Designing a nanobody against bacteriohemerythrin

The target is bacteriohemerythrin from Gammaproteobacteria: MANLIPWSDDYAIGVDEVDQQHKYLFDLINEVLQSNEDEKLKSSLLKLYRYTREHFRAEEALMERAGYPQYEQHKEMHNLLILKLNDSSTETMNNPSRRDALDEFLTSWLVKHILEKDMDIGRFMQENKSASERV

The starting nanobody, numbered sequentially along its chain, is: QVQLQESGGGLVQPGGSLRLSCAASGLTFSDYLASWYRQAPGKERELVATTSSFGSLTQYADSVKGRFTISRDNAKNTVSLQMNSLKPEDTAVYYCNLNPLYASSGGNYWGQGTQVTVSS

Predicted structure:
Amino acid sequence: MANLIPWSDDYAIGVDEVDQQHKYLFDLINEVLQSNEDEKLKSSLLKLYRYTREHFRAEEALMERAGYPQYEQHKEMHNLLILKLNDSSTETMNNPSRRDALDEFLTSWLVKHILEKDMDIGRFMQENKSASERV
Amino acid sequence: QVQLQESGGGLVQPGGSLRLSCAASGLTFSDYLASWYRQAPGKERELVATTSSFGSLTQYADSVKGRFTISRDNAKNTVSLQMNSLKPEDTAVYYCNLNPLYASSGGNYWGQGTQVTVSS
């Protein structure tokens, strides 16, 4: 059984819509990590996959509207993460011995993307907000 | 110990076809997404196509959709790119890339590149 990753307010990037989506994404990741039956695992993975796609599209729209300089690089990271999520999910459902690799993917790649790369978006948004407020 | 070797590049006329191949050794091939990137002179390297670890999903750059097909053979540790209806704009060095599915699988690996030139 993999350890849960509880949400912390320290993980917020400072953009309310994104922070709410990240909090729910953590809930979905933890639901997968807690799933110990094939039916529950399958339903949890499907929910996670669908929501991750929706979240990435919303985040990409935000980055585009804000003029985020690393938009194309970040979008490419999202595309690769979606492929990795699909692969690790499908492989685990076909070969239960791969479950530890799925859990490692969720905690080492997906969560880390949120905590590290999405924080760069938050820093950009705050820097531009602060500059406009100095007028 | 990990080695990636591209082959299949060359000179071809517009409208022609080429098939690129990349052979991998020293790793568990099915633990990796396999991709082709390309870099034209004076341009940044760009993603051309990616295939999932067992080939069930593919993604393509818009500029190559319908013309290029990525495939992989996990029994032979190869990933291939069938390039049809080639245009001068496809001229570039093409690189094979293996991107790990899991943190424990190893590093991100690149081939040395193979030249594709589309010219009349």

All structures and binding outcomes here come from prediction, not measurement.

Mutant 1. The swap is asparagine 99 to glycine, in the binder's CDR3, where Asn99 hydrogen-bonds to the target's Lys84. In terms of predicted binding, this is a large step backward from the baseline, the best design so far, which remains the starting sequence. The mutant has no reliable docked position. Glycine removes the bonding side chain and makes the backbone more flexible, and either effect could unsettle the loop.

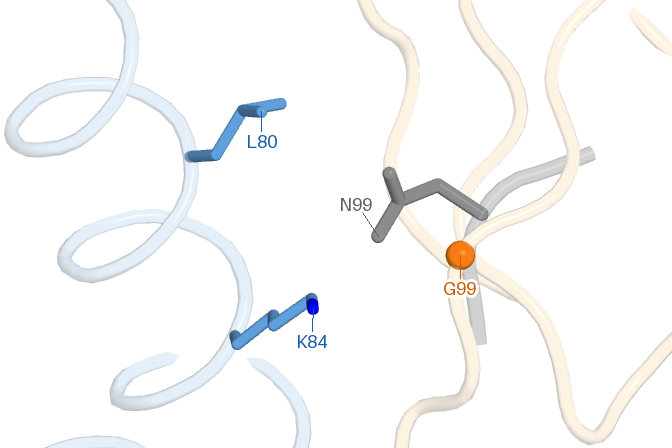
Asparagine 99 to glycine near the target's Leu80 and Lys84, with the old side chain in gray, the new one in orange and target residues in blue. Dashes in these pictures mark polar contacts in a single prediction; the discussion ignores those that don't recur across predictions.

Mutant 2. The same binder position, with its hydrogen bond to the target's Lys84, now goes from asparagine 99 to leucine. The expectation is that this greatly weakens binding, so the baseline stands. Again the complex cannot be modelled with confidence. Leucine is close to asparagine in size but has no polar group, which suggests that filling the space is not enough.

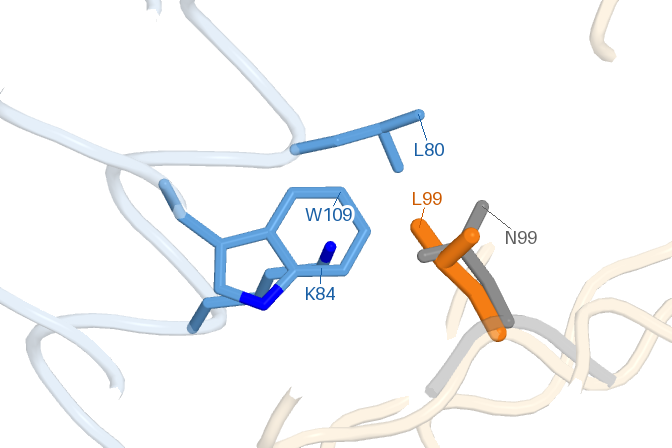
Asparagine 99 to leucine, shown with the target's Leu80, Lys84 and Trp109.

Mutant 3. In CDR2, the swap is phenylalanine 54 to methionine. The original ring rests against the target's Glu91. By prediction, the swap appears to be about neutral, and it is not kept. Met54 makes no lasting contact with the target, while the binder's Thr50 gains one with the target's Leu80. Either the ring contributes little at Glu91, or the new contact offsets its loss.

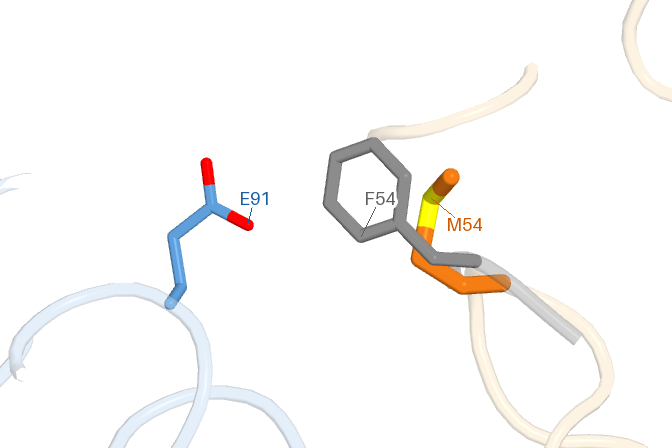
Phenylalanine 54 to methionine, shown with the target's Glu91.

Mutant 4. The swap is leucine 101 to isoleucine, in CDR3, where Leu101 lies against the target's Lys84 and Asp87. Once it is made, the binder is predicted to grip the target far more tightly, and this mutant becomes the baseline. Ile101 touches the same residues, and the binder's Phe54 loses touch with the target's Glu91, so the contacts do not explain the gain. Isoleucine branches closer to the backbone, which may steady the loop or fit the helix surface more snugly.

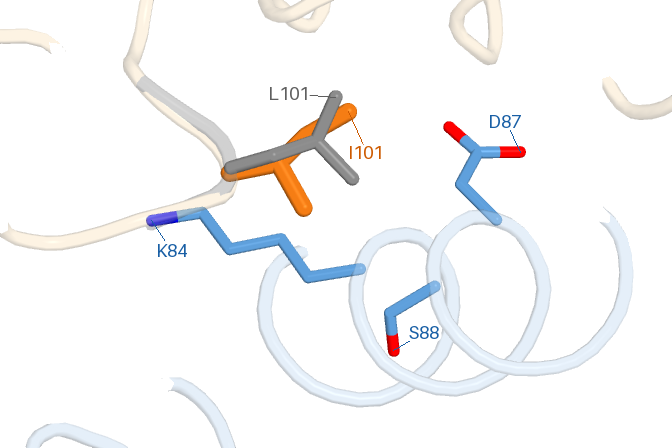
Leucine 101 to isoleucine, shown with the target's Lys84, Asp87 and Ser88.

Mutant 5. On the Ile101 baseline, the swap is asparagine 99 to aspartate, at the residue that hydrogen-bonds to the target's Lys84. This change in the binder weakens predicted binding and is dropped. Asp99 forms a salt bridge with Lys84, and the backbone of the binder's Ile101 gains a hydrogen bond to the target's Trp109. However, the binder's framework residue Tyr37 loses its bond to the target's Glu76. The salt bridge may not repay the cost of stripping water from a charge. Since aspartate fares less badly than glycine or leucine did, the position seems to need a polar group, preferably a neutral one.

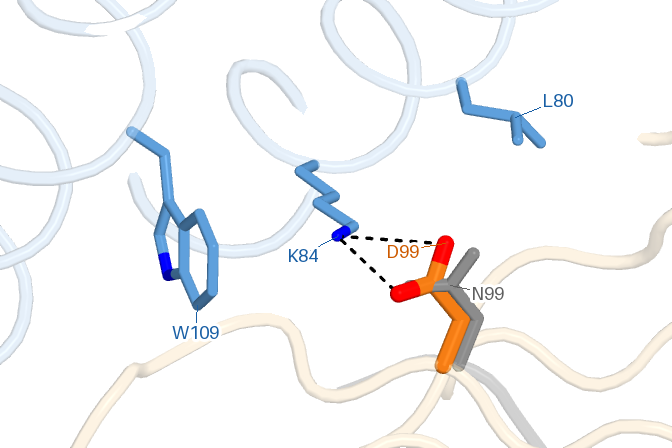
Asparagine 99 to aspartate, shown with the target's Leu80, Lys84 and Trp109.

Mutant 6. The swap is proline 100 to leucine, in CDR3, where the backbone of Pro100 hydrogen-bonds to the target's Lys84. The computed call is much worse, and the baseline is unchanged. No trustworthy binding arrangement emerges. Leucine has the same backbone carbonyl to offer, so the likelier loss is the proline ring, which may hold that carbonyl in place.

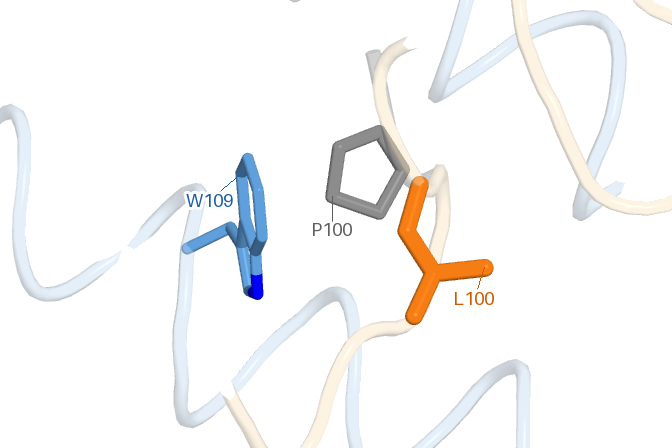
Proline 100 to leucine, laid onto the earlier design's pose beside the target's Trp109.

Mutant 7. In CDR1, the swap is aspartate 31 to tyrosine. Asp31 forms a salt bridge with the target's Arg98. For predicted binding, this is a step backward from the baseline, and the aspartate stays. Tyr31 still leans on Arg98, but the charge pairing is gone. Aromatic rings often sit well against arginine, yet here a negative charge seems the better partner.

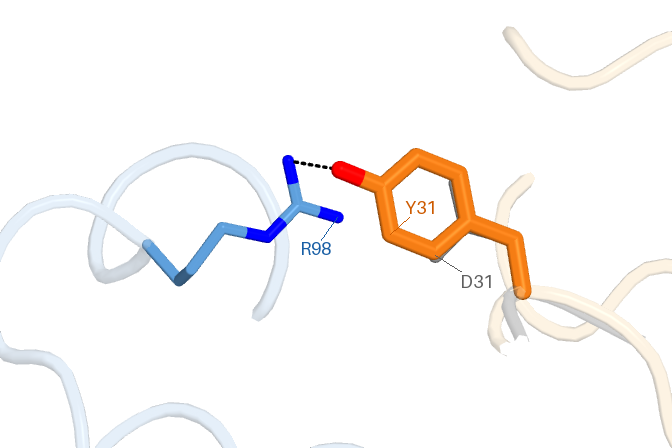
Aspartate 31 to tyrosine, shown with the target's Arg98.

Mutant 8. The swap is serine 52 to isoleucine, in CDR2, where Ser52 only grazes the target's Asp87. The forecast is that it weakens binding sharply, so it is set aside. The mutant finds no convincing placement on the target. A branched, nonpolar side chain may crowd Asp87 and shield its carboxylate from water without offering a hydrogen bond in return.

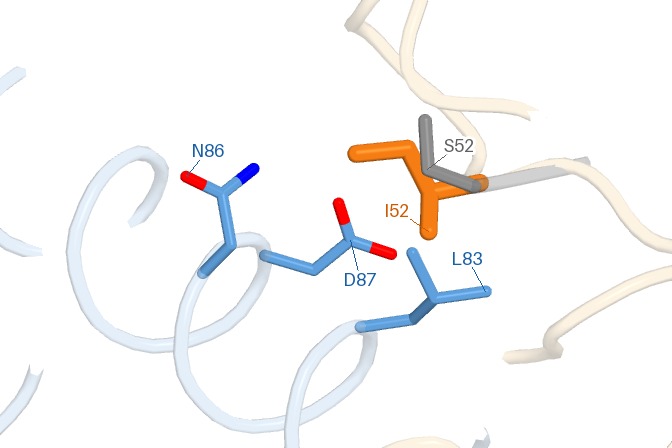
Serine 52 to isoleucine, laid onto the earlier design's pose with the target's Leu83, Asn86 and Asp87.

Mutant 9. Back in CDR3, the swap is alanine 103 to proline. Ala103 sits against the target's Glu104. In the prediction, the swap appears to boost binding, and the baseline now carries both Ile101 and Pro103. The proline keeps the Glu104 contact and also reaches the target's Trp109. Proline rings pair well with aromatic faces, and this one may also stiffen the loop in a shape suited to binding.

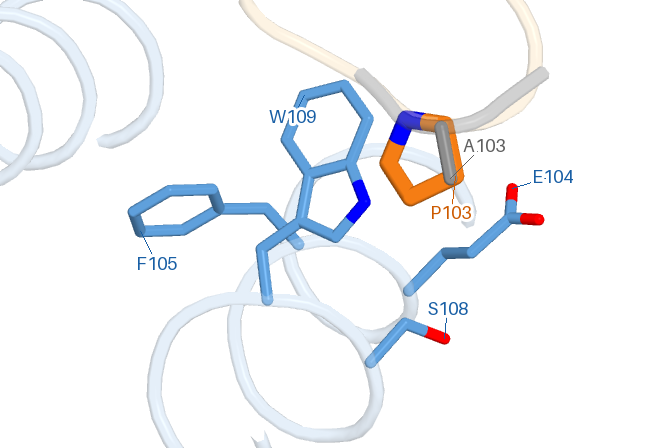
Alanine 103 to proline, shown with the target's Glu104, Phe105, Ser108 and Trp109.

Mutant 10. The swap is tyrosine 102 to arginine, in CDR3. In the baseline, Tyr102 nestles against the target's Ser88, Arg98 and Ala101. With this swap made, the binder is expected to hold the target far more loosely, so the tyrosine is retained. Arg102 still touches Ala101 and forms a salt bridge with the target's Glu91, but it brings a positive charge close to Arg98. The binder's Asp31 also loses its salt bridge to that arginine. Repulsion and the missing ring probably outweigh the new ion pair.

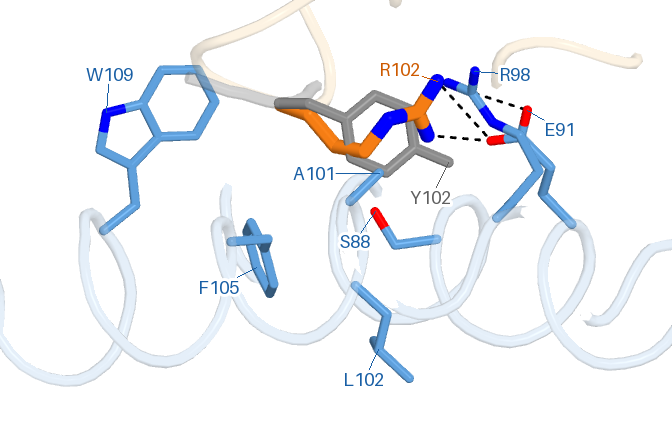
Tyrosine 102 to arginine, shown with target residues including Ser88, Glu91, Arg98 and Ala101.

Mutant 11. In CDR2, the swap is serine 53 to asparagine. Ser53 hydrogen-bonds to the target's Asp87 through both backbone and side chain. This change leaves predicted binding about as it is, and it is not carried forward. Asn53 keeps the backbone bond, while its side chain simply rests against Asp87. The side-chain bond may be dispensable, or the added contact may make up for it.

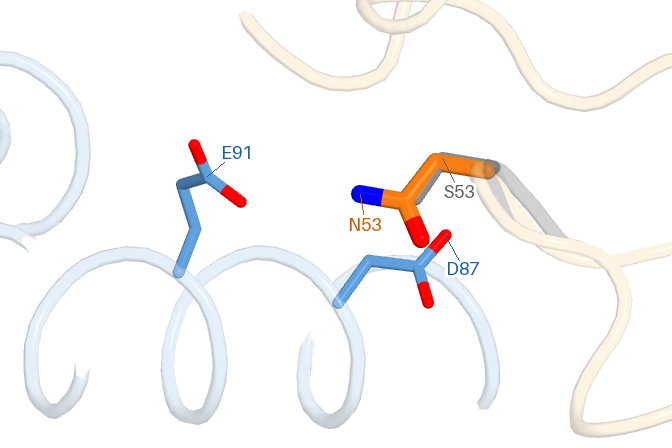
Serine 53 to asparagine, shown with the target's Asp87 and Glu91.

Mutant 12. The swap is tyrosine 102 to lysine, again replacing the ring that meets the target's Ser88, Arg98 and Ala101. The predicted verdict is far worse, and the baseline holds. This time no dependable complex is obtained. Lysine and arginine both trade an aromatic ring for a flexible, positive side chain near Arg98. Their shared result points to charge, shape or both, and these mutants cannot separate the two.

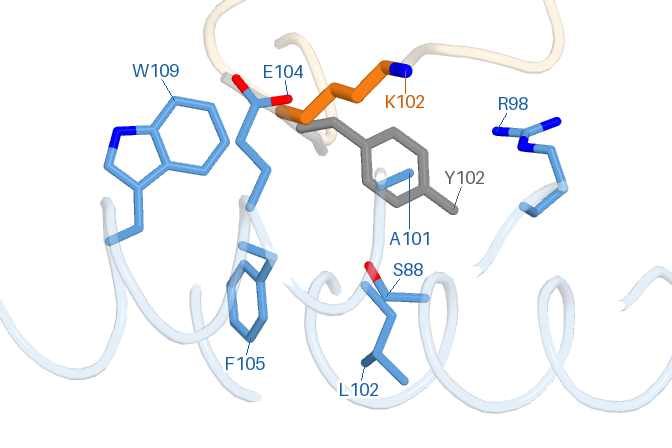
Tyrosine 102 to lysine, shown with target residues including Ser88, Arg98, Ala101 and Phe105.

Mutant 13. The swap is proline 100 to isoleucine. In the current baseline, Pro100 touches the target's Trp109 as well as bonding to its Lys84 through the backbone. As far as modelled binding goes, this is a major setback, and the proline stays. The binder's position on the target becomes uncertain. Isoleucine does no better than leucine did, so a hydrophobic side chain alone does not seem to replace the ring.

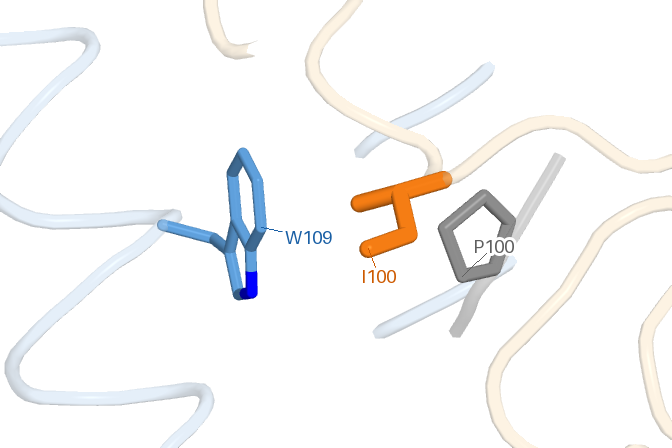
Proline 100 to isoleucine, shown with the target's Trp109.

Mutant 14. The swap is serine 52 to asparagine, at the CDR2 residue that just brushes the target's Asp87. The prediction is that it strengthens binding, and Asn52 joins Ile101 and Pro103 in the baseline. Asn52 lies against Asp87 and hydrogen-bonds to it, and the binder's Phe54 now meets the target's Asp87 and Thr90. The contrast with isoleucine suggests that a larger residue helps here when it can donate a hydrogen bond to the carboxylate.

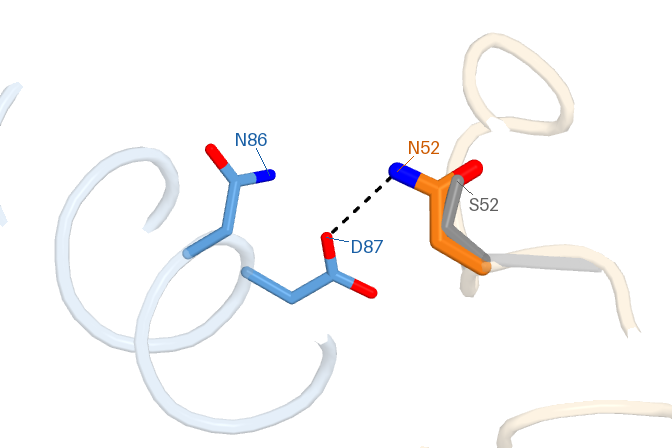
Serine 52 to asparagine, shown with the target's Asn86 and Asp87.

Mutant 15. In CDR3, the swap is proline 103 to threonine. Pro103 contacts the target's Glu104 and Trp109. According to the prediction, this appears to compromise binding severely, and it is discarded. The mutant settles into no credible bound arrangement. Alanine was tolerated here, so losing the ring is probably not the whole explanation. Threonine's branched, polar side chain may also fit poorly beside Trp109.

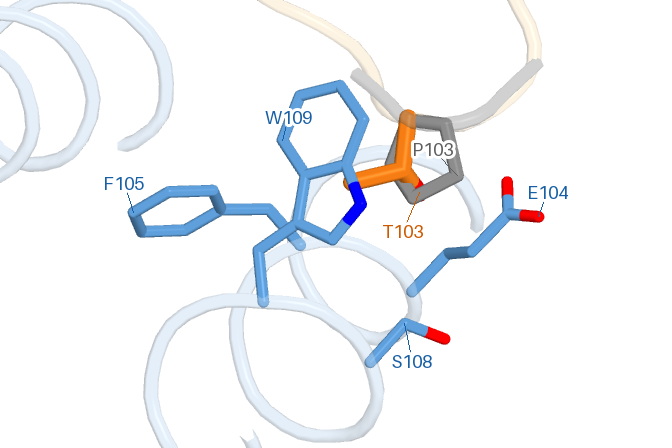
Proline 103 to threonine, laid onto the earlier design's pose with the target's Glu104, Phe105, Ser108 and Trp109.

Mutant 16. The swap is proline 100 to glutamine, at the residue that bonds to the target's Lys84 and rests on its Trp109. Once it is made, the binder's predicted grip is far looser, and the baseline is kept. The docking is again too uncertain to read contacts from. Polar and nonpolar replacements fare alike, which supports the idea that proline's compact ring and backbone constraint are what matter.

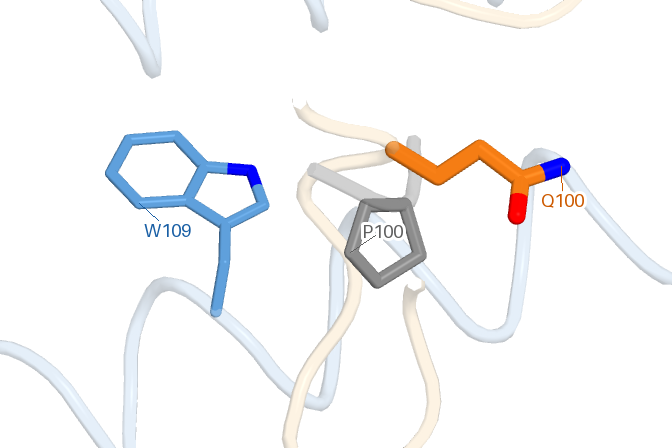
Proline 100 to glutamine, shown with the target's Trp109.

The best design overall is mutant 14, which combines leucine 101 to isoleucine, alanine 103 to proline and serine 52 to asparagine. It is predicted to bind far better than the starting nanobody, and its interface is modelled with confidence.

Its sequence is: QVQLQESGGGLVQPGGSLRLSCAASGLTFSDYLASWYRQAPGKERELVATTNSFGSLTQYADSVKGRFTISRDNAKNTVSLQMNSLKPEDTAVYYCNLNPIYPSSGGNYWGQGTQVTVSS

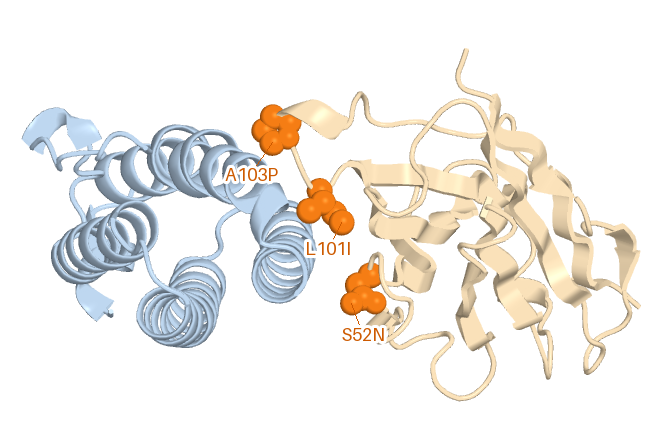
The whole final complex, with the target in pale blue, the binder in pale orange and the side chains that differ from the start as orange spheres.

What does this target want from a binder? The predictions favor a well-shaped CDR3 laid across its helices. Around the target's Lys84 and Asp87, they favor a neutral amide at binder position 99, proline at 100 and isoleucine over leucine at 101. Toward the target's Trp109, they favor the prolines at both 100 and 103. The target's Arg98 is best met by an aromatic ring at binder position 102 and a negative charge at 31.

In CDR2, the predictions favor a hydrogen-bond donor at 52, with asparagine reaching the target's Asp87 better than serine does. Positions 53 and 54 each tolerate the one swap tried. The binder's Leu33, Leu57 and Gln59 cover the target's Leu83, its Tyr37 and Leu47 meet the target's Glu76, and its Ser104 bonds to the target's Glu104, but none of these is tested by a swap.

The predictions argue against replacing either proline, putting a positive charge at 102 or a bulky nonpolar residue at 52, and giving up Asn99 or Asp31. They also caution against trusting a new salt bridge on its own, since those made from binder positions 99 and 102 each come with a lost bond elsewhere and weaker predicted binding.